Biochemist: A lone phenylalanine stands out at this site, the only aromatic residue in a patch of strands and loops. It belongs to a gp53-like domain-containing protein from Enterobacteriaceae, and the binder is an antibody Fv.

The target sequence: MPRRGRMCIFLKVGLGDGSASLSTNGWQKLSSGLILQWGYNVVANGVVSVTFPIPFPTSFFCISGNHGFLNTTAGPAIVVKTSAGMDRNKVTLLVTNSFATINTVDGWGCFWIALGC

The starting design: VH: DVQLQESGPSLVKPSQTLSLTCSVTGDSVASGLWSWIRKFPGNRLEYMGYVLSRGRTSYNPSLKSRISITRDTSKNQYYLDLNSVTTEDTATYYCANNGRGYWGQGTLVTVSA VL: DIVLTQSPATLSVTPGNSVSLSCRASQSIDVLLHWYQQKSHESPRLLIKFANQLLSGIPSRFSGSGSGTDFTLSINSVETEDFGMYFCQQVDPNTSTFGGGTKLEIK

Predicted starting complex, target first:
């Protein structure tokens, strides 16, 4: 007799089906149910407003970002902060340089990767 | 040190286009974010829009049918064009890189017949 | 659109005393708020960015606090040069809005 209970539970709970949208702003569902999402945004007014390619169905766990090296004089490291208002659909990242008495990051690229389920 | 200076007409007739120039010294308009902001009589400030590196623009939705912000990197200048003005467009106009705290001195533009 | 409501509209103070100016947002804006001072016949001067980050060269008697919808600019021991208009500004990648301002005047 096959392990019907384990197959039925997997199908019923909708654990990761391996589906993906593999592009510059994309996502991948894993068999564990973990979802990876990634993208690119341009900094304006010292911030990046990220809307995830798909909403996380249950929880947004974390995000990390880095600047996109728009020129060879990229300068100090970008400090990326997750805003307090994040949810399953979106997050705002504050982007600054490590010497920031002046916001010089407008027009920089920001690449990000996010995890959730 | 970065300096911004507005220039253009102080008087514009209704239905005409308001055109202003911001001359920038001490920094390049080819990078960063360069804005126009206006102050109405009664001390109300309005963000009009910006031009960003690589020429991307963003405009206040209330103005987006009438506004154009452009730049000339060879002259290190950027521009405001506001079409079809009315007396309600009378304001002091500032060019700014406001996230870095740089503002021009402002220029009063009066729209009247 | 996000609406910023500044209160009070006018605040009278004797030099040496401390004051707090309020800016309230119609919806949460996290810490995406700047504070400006504008004296008569001058352009706005950025004081504080992102709610609480004091710009270099601004006197330490200025401070900012808050997140979400309620923000405060505090001036400890007001000096005569501090009188003028104060504006809050909400920022986002596309545009921004300003509050209606608070006039700080000598009592």
């Amino acid at each position: 007799m096959p392990r019907r209970g384990r197959m039925c539970i997997f199908l019923k709970v909708g654990l990761g089906d391996g589906s993906a949208s593999l592009s510059t702003n994309g996502w991948q569902k894993l068999s564990s149910g973990l979802i990876l999402q990634w993208g690119y945004n341009v900094v304006a007014n010292g911030v990046v407003s990220v809307t995830f390619p798909i909403p996380f169905p249950t929880s947004f766990f974390c995000i990390s970002g880095n600047h996109g090296f728009l020129n060879t004089t990229a300068g100090p490291a970008i400090v990326v902060k997750t805003s307090a208002g994040m949810d399953r659909n979106k997050v705002t990242l504050l982007v600054t340089n490590s010497f920031a008495t002046i916001n010089t990051v407008d027009g920089w690229g920001c690449f990000w990767i996010a995890l959730g389920c | 040190d970065v300096q911004l200076q507005e220039s253009g007409p102080s008087l514009v007739k209704p239905s005409q286009t308001l055109s202003l120039t911001c001359s920038v010294t001490g920094d390049s308009v080819a990078s960063g974010l360069w804005s126009w902001i206006r102050k109405f009589p009664g001390n109300r400030l309005e963000y009009m829009g910006y031009v960003l590196s690589r020429g991307r623009t963003s405009y206040n939705p209330s103005l987006k049918s009438r506004i154009s912000i452009t730049r000339d990197t060879s002259k290190n200048q950027y521009y405001l064009d506001l079409n079809s003005v009315t007396t309600e467009d009378t304001a002091t106009y500032y060019c700014a890189n406001n996230g870095r705290g740089y503002w021009g001195q402002g220029t009063l533009v009066t729209v009247s017949a | 659109d996000i609406v910023l409501t500044q209160s009070p509209a006018t605040l009278s103070v004797t030099p040496g005393n401390s004051v707090s100016l309020s800016c309230r947002a119609s919806q949460s804006i996290d810490v995406l708020l700047h504070w400006y001072q504008q004296k008569s016949h001058e352009s706005p001067r950025l004081l504080i960015k992102f709610a609480n980050q004091l710009l270099s060269g601004i006197p330490s008697r200025f401070s900012g606090s808050g997140s979400g919808t309620d923000f405060t600019l505090s001036i400890n021991s007001v000096e005569t040069e501090d009188f003028g208009m104060y504006f809050c500004q909400q920022v986002d990648p596309n545009t921004s809005t300003f509050g209606g301002g608070t006039k700080l005047e000598i009592k």

Structural biologist: That is F99. Target residues go unprefixed, H: and L: mark the binder's heavy and light chains, and numbering is sequential along each chain. All structures and outcomes here are computed, with no experimental measurement behind them.

Biochemist: Up, down or flat: predicted binding after H:S31R+H:R56D+L:P93S?

Structural biologist: Far down, with no reliable pose. Originally L:P93 rests on V47, V48 and S49, H:R56 grazes V42, and H:S31 makes no lasting contact. The three substitutions come together, so none can be singled out.

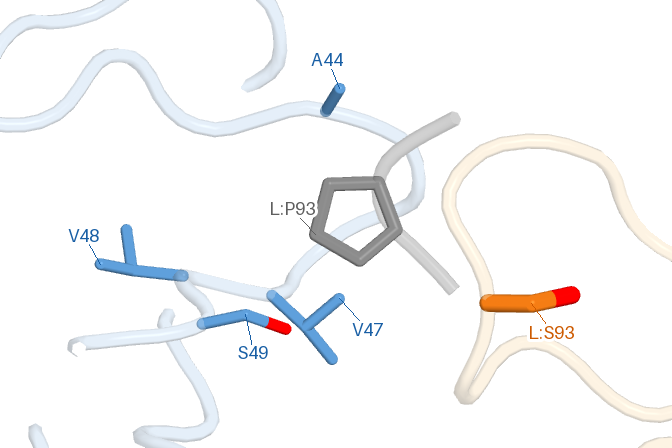
L:P93S laid onto the earlier pose near V47, V48 and S49, with the old side chain gray, the new one orange and target residues blue. Dashes in these pictures mark polar contacts in a single prediction; the text goes by what most predictions agree on, which may be fewer bonds.

Biochemist: Would H:L52V outcompete the current lead?

Structural biologist: No, it would plausibly lose by a wide margin. The CDR-H2 leucine lies against D106 and G107, whereas the variant has no dependable placement. Valine may be too short to reach them.

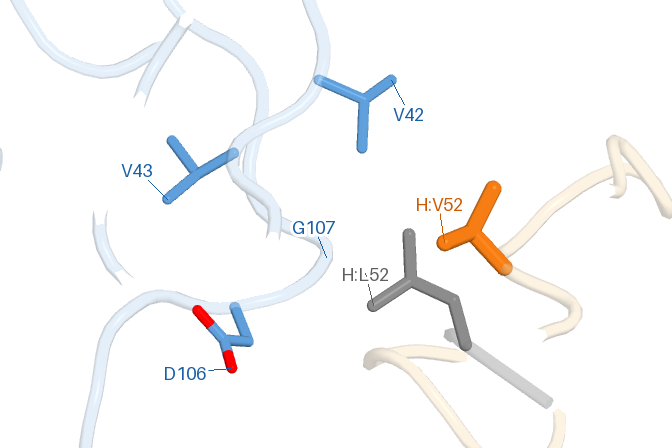
H:L52V with V42, D106 and G107.

Biochemist: Is it true that L:D30W would leave binding unaffected?

Structural biologist: Yes, essentially, in the prediction. This CDR-L1 aspartate hydrogen-bonds to S83 and the A84 backbone, while tryptophan lies across K81, T82, S83, T92 and L94. Packing seems to compensate for the lost bonds, and the aspartate stays.

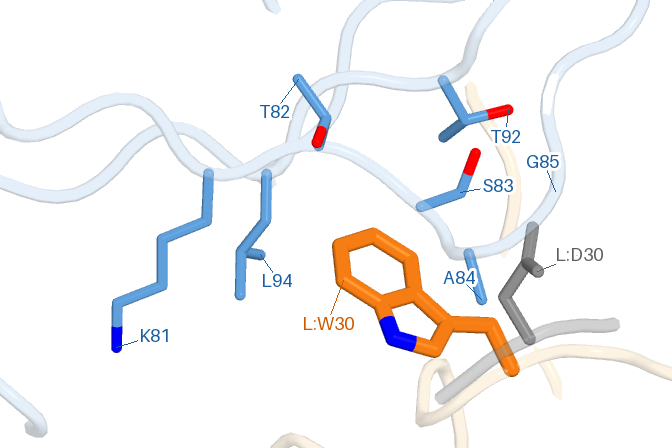
L:D30W with K81, T82, S83, A84, T92 and L94.

Biochemist: Is complex formation favoured or disfavoured by H:Y50V?

Structural biologist: Strongly disfavoured, as modelled. The CDR-H2 tyrosine covers A44, and with valine no convincing complex emerges. Such a small target residue probably needs a large partner to close the gap.

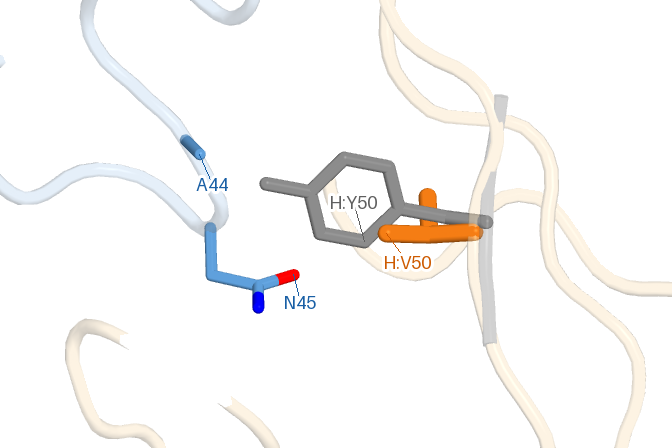
H:Y50V laid onto the earlier pose beside A44 and N45.

Biochemist: Which way does predicted binding go after L:D92W?

Structural biologist: Down, and the pose becomes uncertain. L:D92 in CDR-L3 hydrogen-bonds to N45 through its backbone. Tryptophan could in principle keep that bond, so its bulk or the missing charge may unsettle the loop.

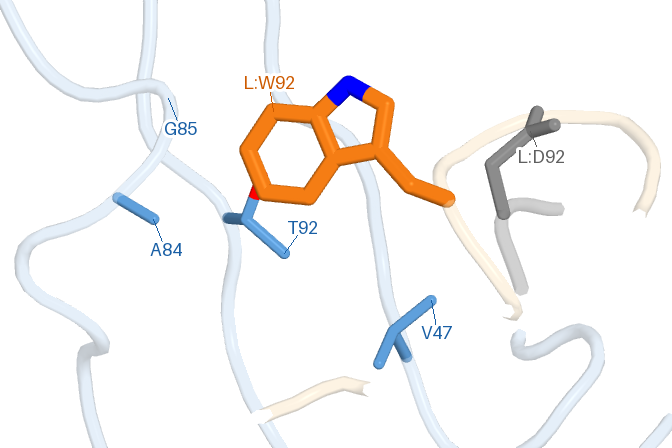
L:D92W with V47, A84, G85 and T92.

Biochemist: Would H:L33D beat the current lead?

Structural biologist: No, it is predicted to lose badly. The CDR-H1 leucine nestles against A44, N45 and D106, and the variant finds no trustworthy pose. Aspartate removes a nonpolar surface and would put negative charge near D106, both likely costs.

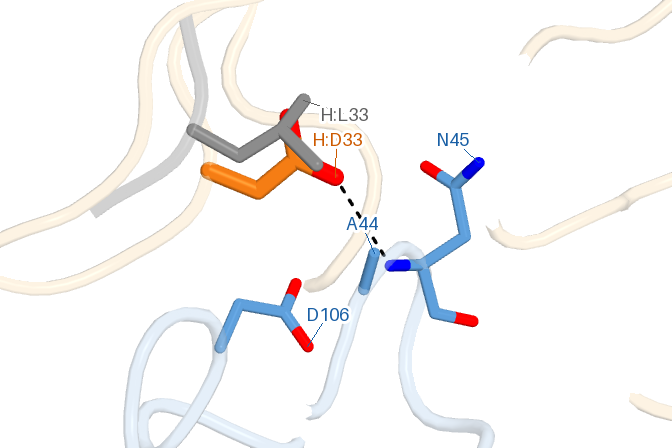
H:L33D with A44, N45 and D106.

Biochemist: Would H:G32A+L:S56Y+L:V91L leave binding unaffected?

Structural biologist: No, predicted binding drops sharply. In the lead, H:G32 brushes D106, L:S56 sits against T101, and L:V91 just reaches N45. The variant cannot be placed reliably. Every substitution adds bulk, so crowding is possible, though I cannot say where.

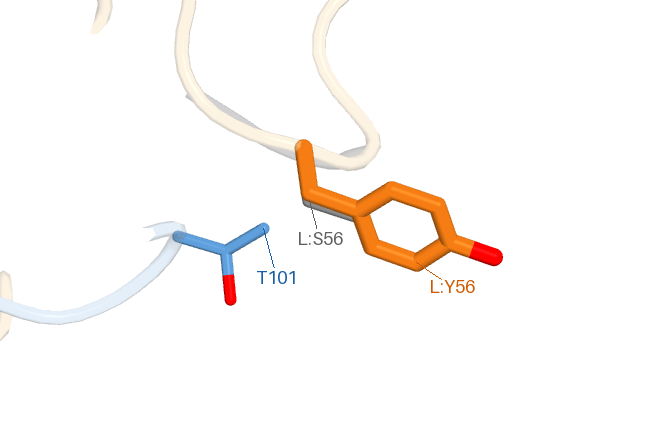
L:S56Y laid onto the earlier pose beside T101.

Biochemist: Does L:F50S+L:P93L+L:T95H favour or disfavour the complex?

Structural biologist: It is heavily disfavoured in the model, with no settled pose. Beforehand, L:F50 leans on L94, L:P93 meets the V47 to S49 stretch, and L:T95 skims N45. Losing an aromatic ring beside a leucine could hurt, but the two CDR-L3 changes could too.

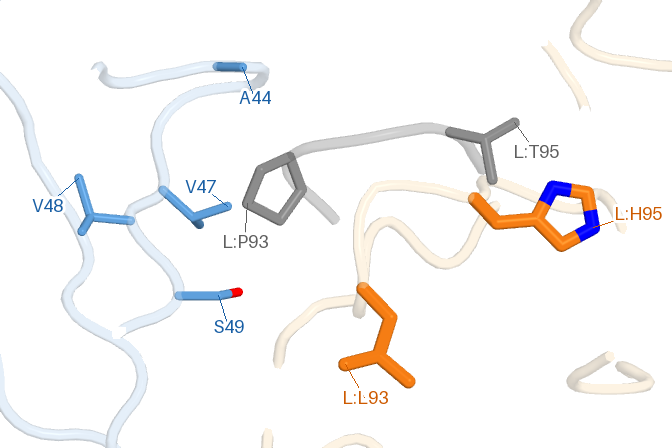
L:P93L and L:T95H laid onto the earlier pose near A44, V47, V48 and S49.

Biochemist: Up, down or flat for H:L52S?

Structural biologist: Down, by prediction. Serine touches V42 instead of D106 and G107, and the binder shifts. H:R56 now meets Y40, H:N98 hydrogen-bonds to N45, and L:L32 reaches T92, but H:L33 leaves N45 and D106, and H:R100 leaves I102. Both shorter replacements suggest that leucine's reach holds the pose. The contacts do not explain why serine costs less than valine.

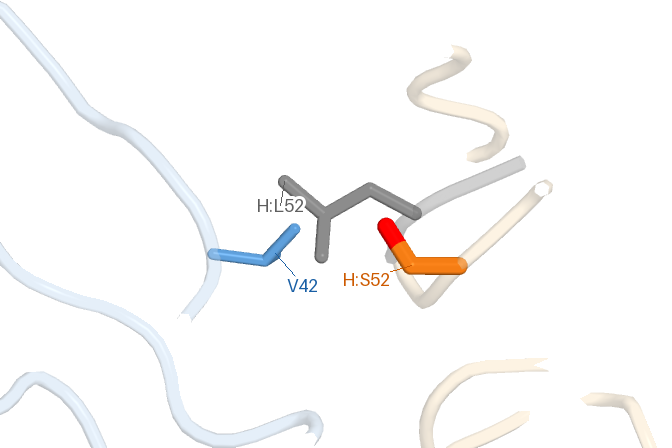
H:L52S beside V42, with the old binder laid onto the new pose.

Biochemist: Would L:K49H outcompete the current lead?

Structural biologist: Plausibly not; they look evenly matched. This framework lysine only grazes T101, I102 and N103, while histidine settles against I102. The exchange brings no evident gain, so lysine remains.

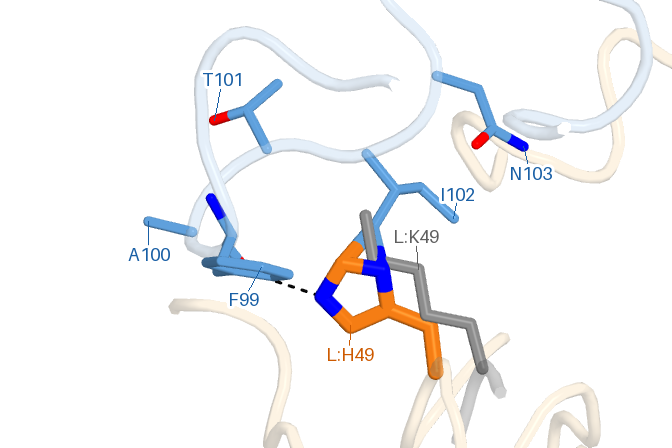
L:K49H with T101, I102 and N103.

Biochemist: Is it true that L:P93A would make no difference to binding?

Structural biologist: No, predicted binding rises greatly, and this becomes the current lead. Where proline presses on V47, V48 and S49, alanine only lightly touches A44, N45, V47 and S49. The gains lie elsewhere: L:L32 adds packing with A84 and T92, and L:K49 hydrogen-bonds to the S98 backbone. I infer that a smaller residue, free of proline's ring constraint, lets the light chain seat better.

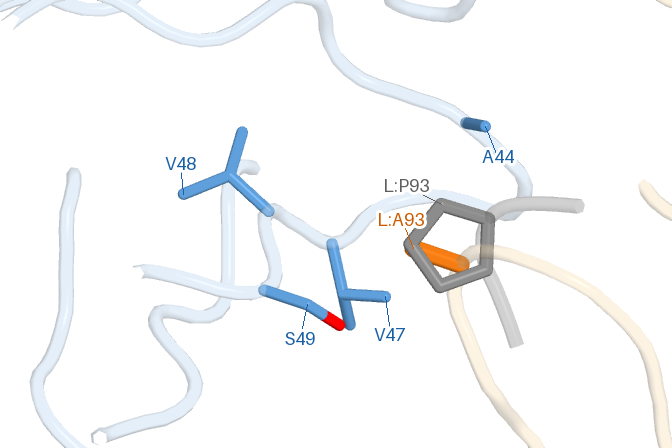
L:P93A with A44, V47, V48 and S49.

Biochemist: Is complex formation favoured or disfavoured by H:Y102V+L:L55S+L:A93W?

Structural biologist: Disfavoured, as computed. H:Y102 gives up its packing on the target's I102, and L:L55 its light touch on A100 and I102. Tryptophan hydrogen-bonds to the V42 backbone and covers A44, V47, V48 and S49, yet the recent gains at L:L32 and L:K49 vanish. That fits bulk at L:93 hindering seating, although the other substitutions may contribute.

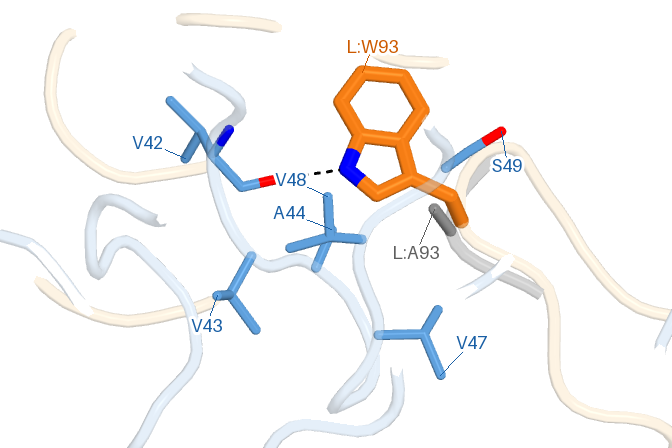
L:A93W with V42, A44, V47, V48 and S49.

Biochemist: Where does predicted binding go with H:L33D, now on the lead carrying L:A93?

Structural biologist: Far down. This time there is a pose to inspect. Replacing leucine's packing on A44, N45 and D106, aspartate hydrogen-bonds to the N45 backbone but lies against the like-charged D106. Repulsion and lost nonpolar contact probably outweigh both that bond and a new contact between H:R100 and T104.

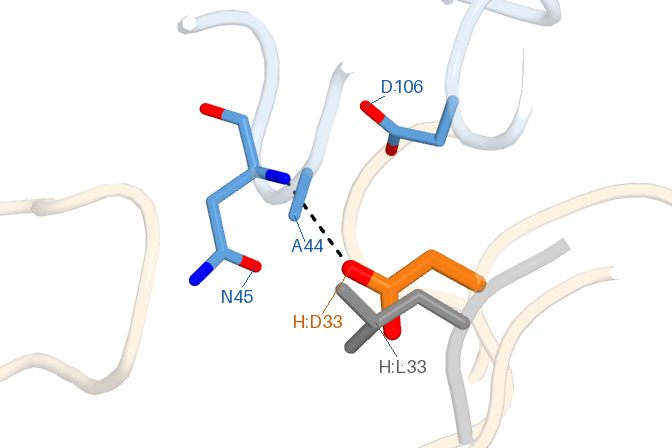
H:L33D with A44, N45 and D106.

Biochemist: Would H:R100L+L:F50W+L:T95Q win against the current lead?

Structural biologist: Yes, plausibly it would, and it takes over as lead. In CDR-L2, phenylalanine contacts L94, whereas tryptophan spans G46, V47, L94 and F99. In CDR-H3, H:R100L drops its contact with I102, which H:N98 picks up. Neither residue at L:95 holds a steady contact. The broader ring suits this largely nonpolar patch and is a tempting explanation, but no variant isolates it.

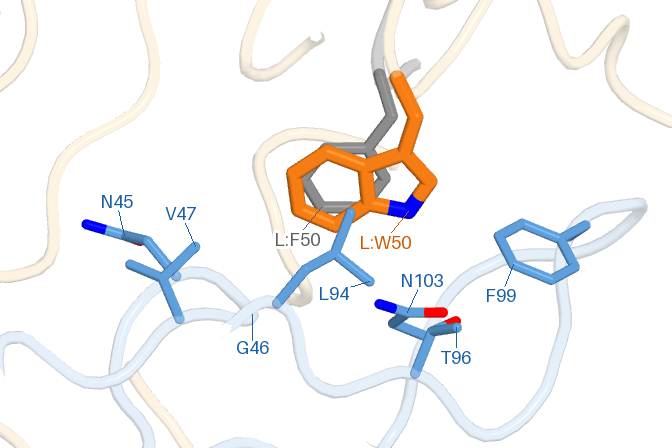
L:F50W with G46, V47, L94 and F99.

Biochemist: Is binding indifferent to H:G32D+H:L33R+L:D92E?

Structural biologist: No, it is expected to fall steeply, and no credible pose remains. The lead has H:G32 just touching D106, H:L33 against A44, N45 and D106, and the L:D92 backbone bonded to N45. Arginine might seem a partner for D106, but it sacrifices leucine's compact shape and arrives with a neighbouring acid. Their separate effects are unresolved.

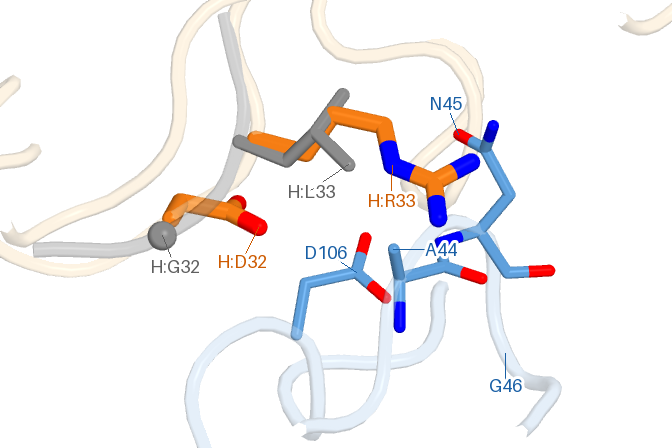
H:L33R and H:G32D laid onto the earlier pose near A44, N45 and D106.

Biochemist: Is the complex favoured or disfavoured by H:G32S+H:G101F+L:W50L?

Structural biologist: Greatly disfavoured in the prediction, with the placement left in doubt. The glycines sit at the fringes of D106 and I102 respectively, and L:W50 covers G46, V47, L94 and F99. Leucine offers less surface there, while replacing the glycines could crowd or strain their loops. Any of these might be responsible.

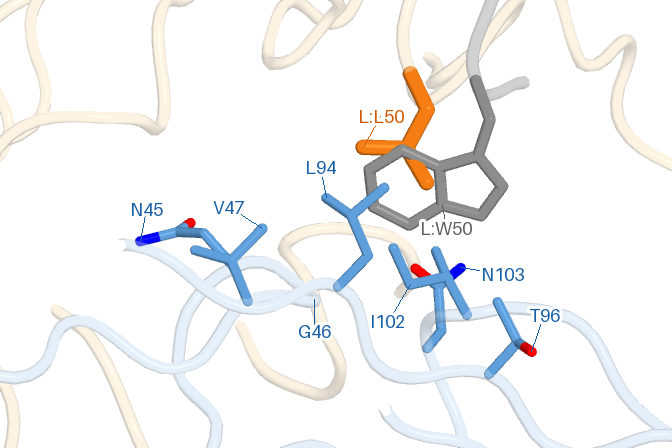
L:W50L with G46, V47, L94 and T96.

Biochemist: Which design comes out best overall?

Structural biologist: The one carrying H:R100L+L:F50W+L:P93A+L:T95Q. It is predicted to bind far better than the start, with a confidently modelled interface.

Its sequence: VH: DVQLQESGPSLVKPSQTLSLTCSVTGDSVASGLWSWIRKFPGNRLEYMGYVLSRGRTSYNPSLKSRISITRDTSKNQYYLDLNSVTTEDTATYYCANNGLGYWGQGTLVTVSA VL: DIVLTQSPATLSVTPGNSVSLSCRASQSIDVLLHWYQQKSHESPRLLIKWANQLLSGIPSRFSGSGSGTDFTLSINSVETEDFGMYFCQQVDANQSTFGGGTKLEIK

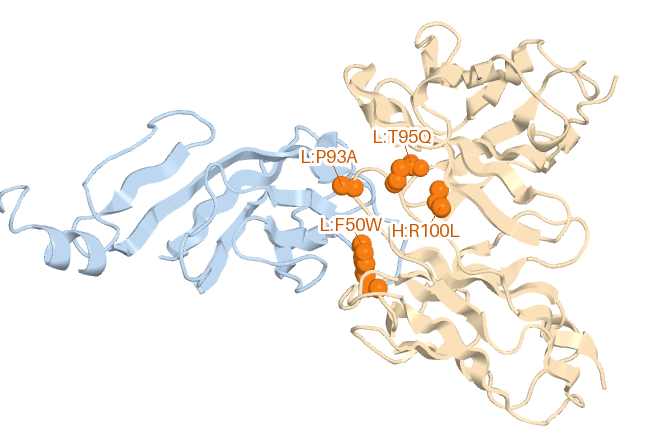
The whole final complex, with the target pale blue, the binder pale orange and side chains that differ from the start as orange spheres.

Biochemist: So what does this target want from a binder?

Structural biologist: On the heavy chain, the predictions favour leucine at H:33 against A44, N45 and D106, a large ring at H:50 over A44, and leucine's reach at H:52 toward D106 and G107. H:N98 and H:Y102 hold I102.

On the light chain, they favour alanine at L:93, the clearest single gain, and probably a broad aromatic at L:50. That ring and L:L32 cover the nonpolar V47 and L94. Polar contacts surround them: L:D30 with S83, the L:D92 backbone with N45, and L:K49 with S98, T101 and N103. L:30 tolerates tryptophan and L:49 histidine, at least in the starting design.

They argue against an acid facing D106, shorter side chains at H:50 or H:52, and tryptophan at L:92. Bulk at L:93 and replacement of H:G32 also look risky, though that evidence comes from combined substitutions.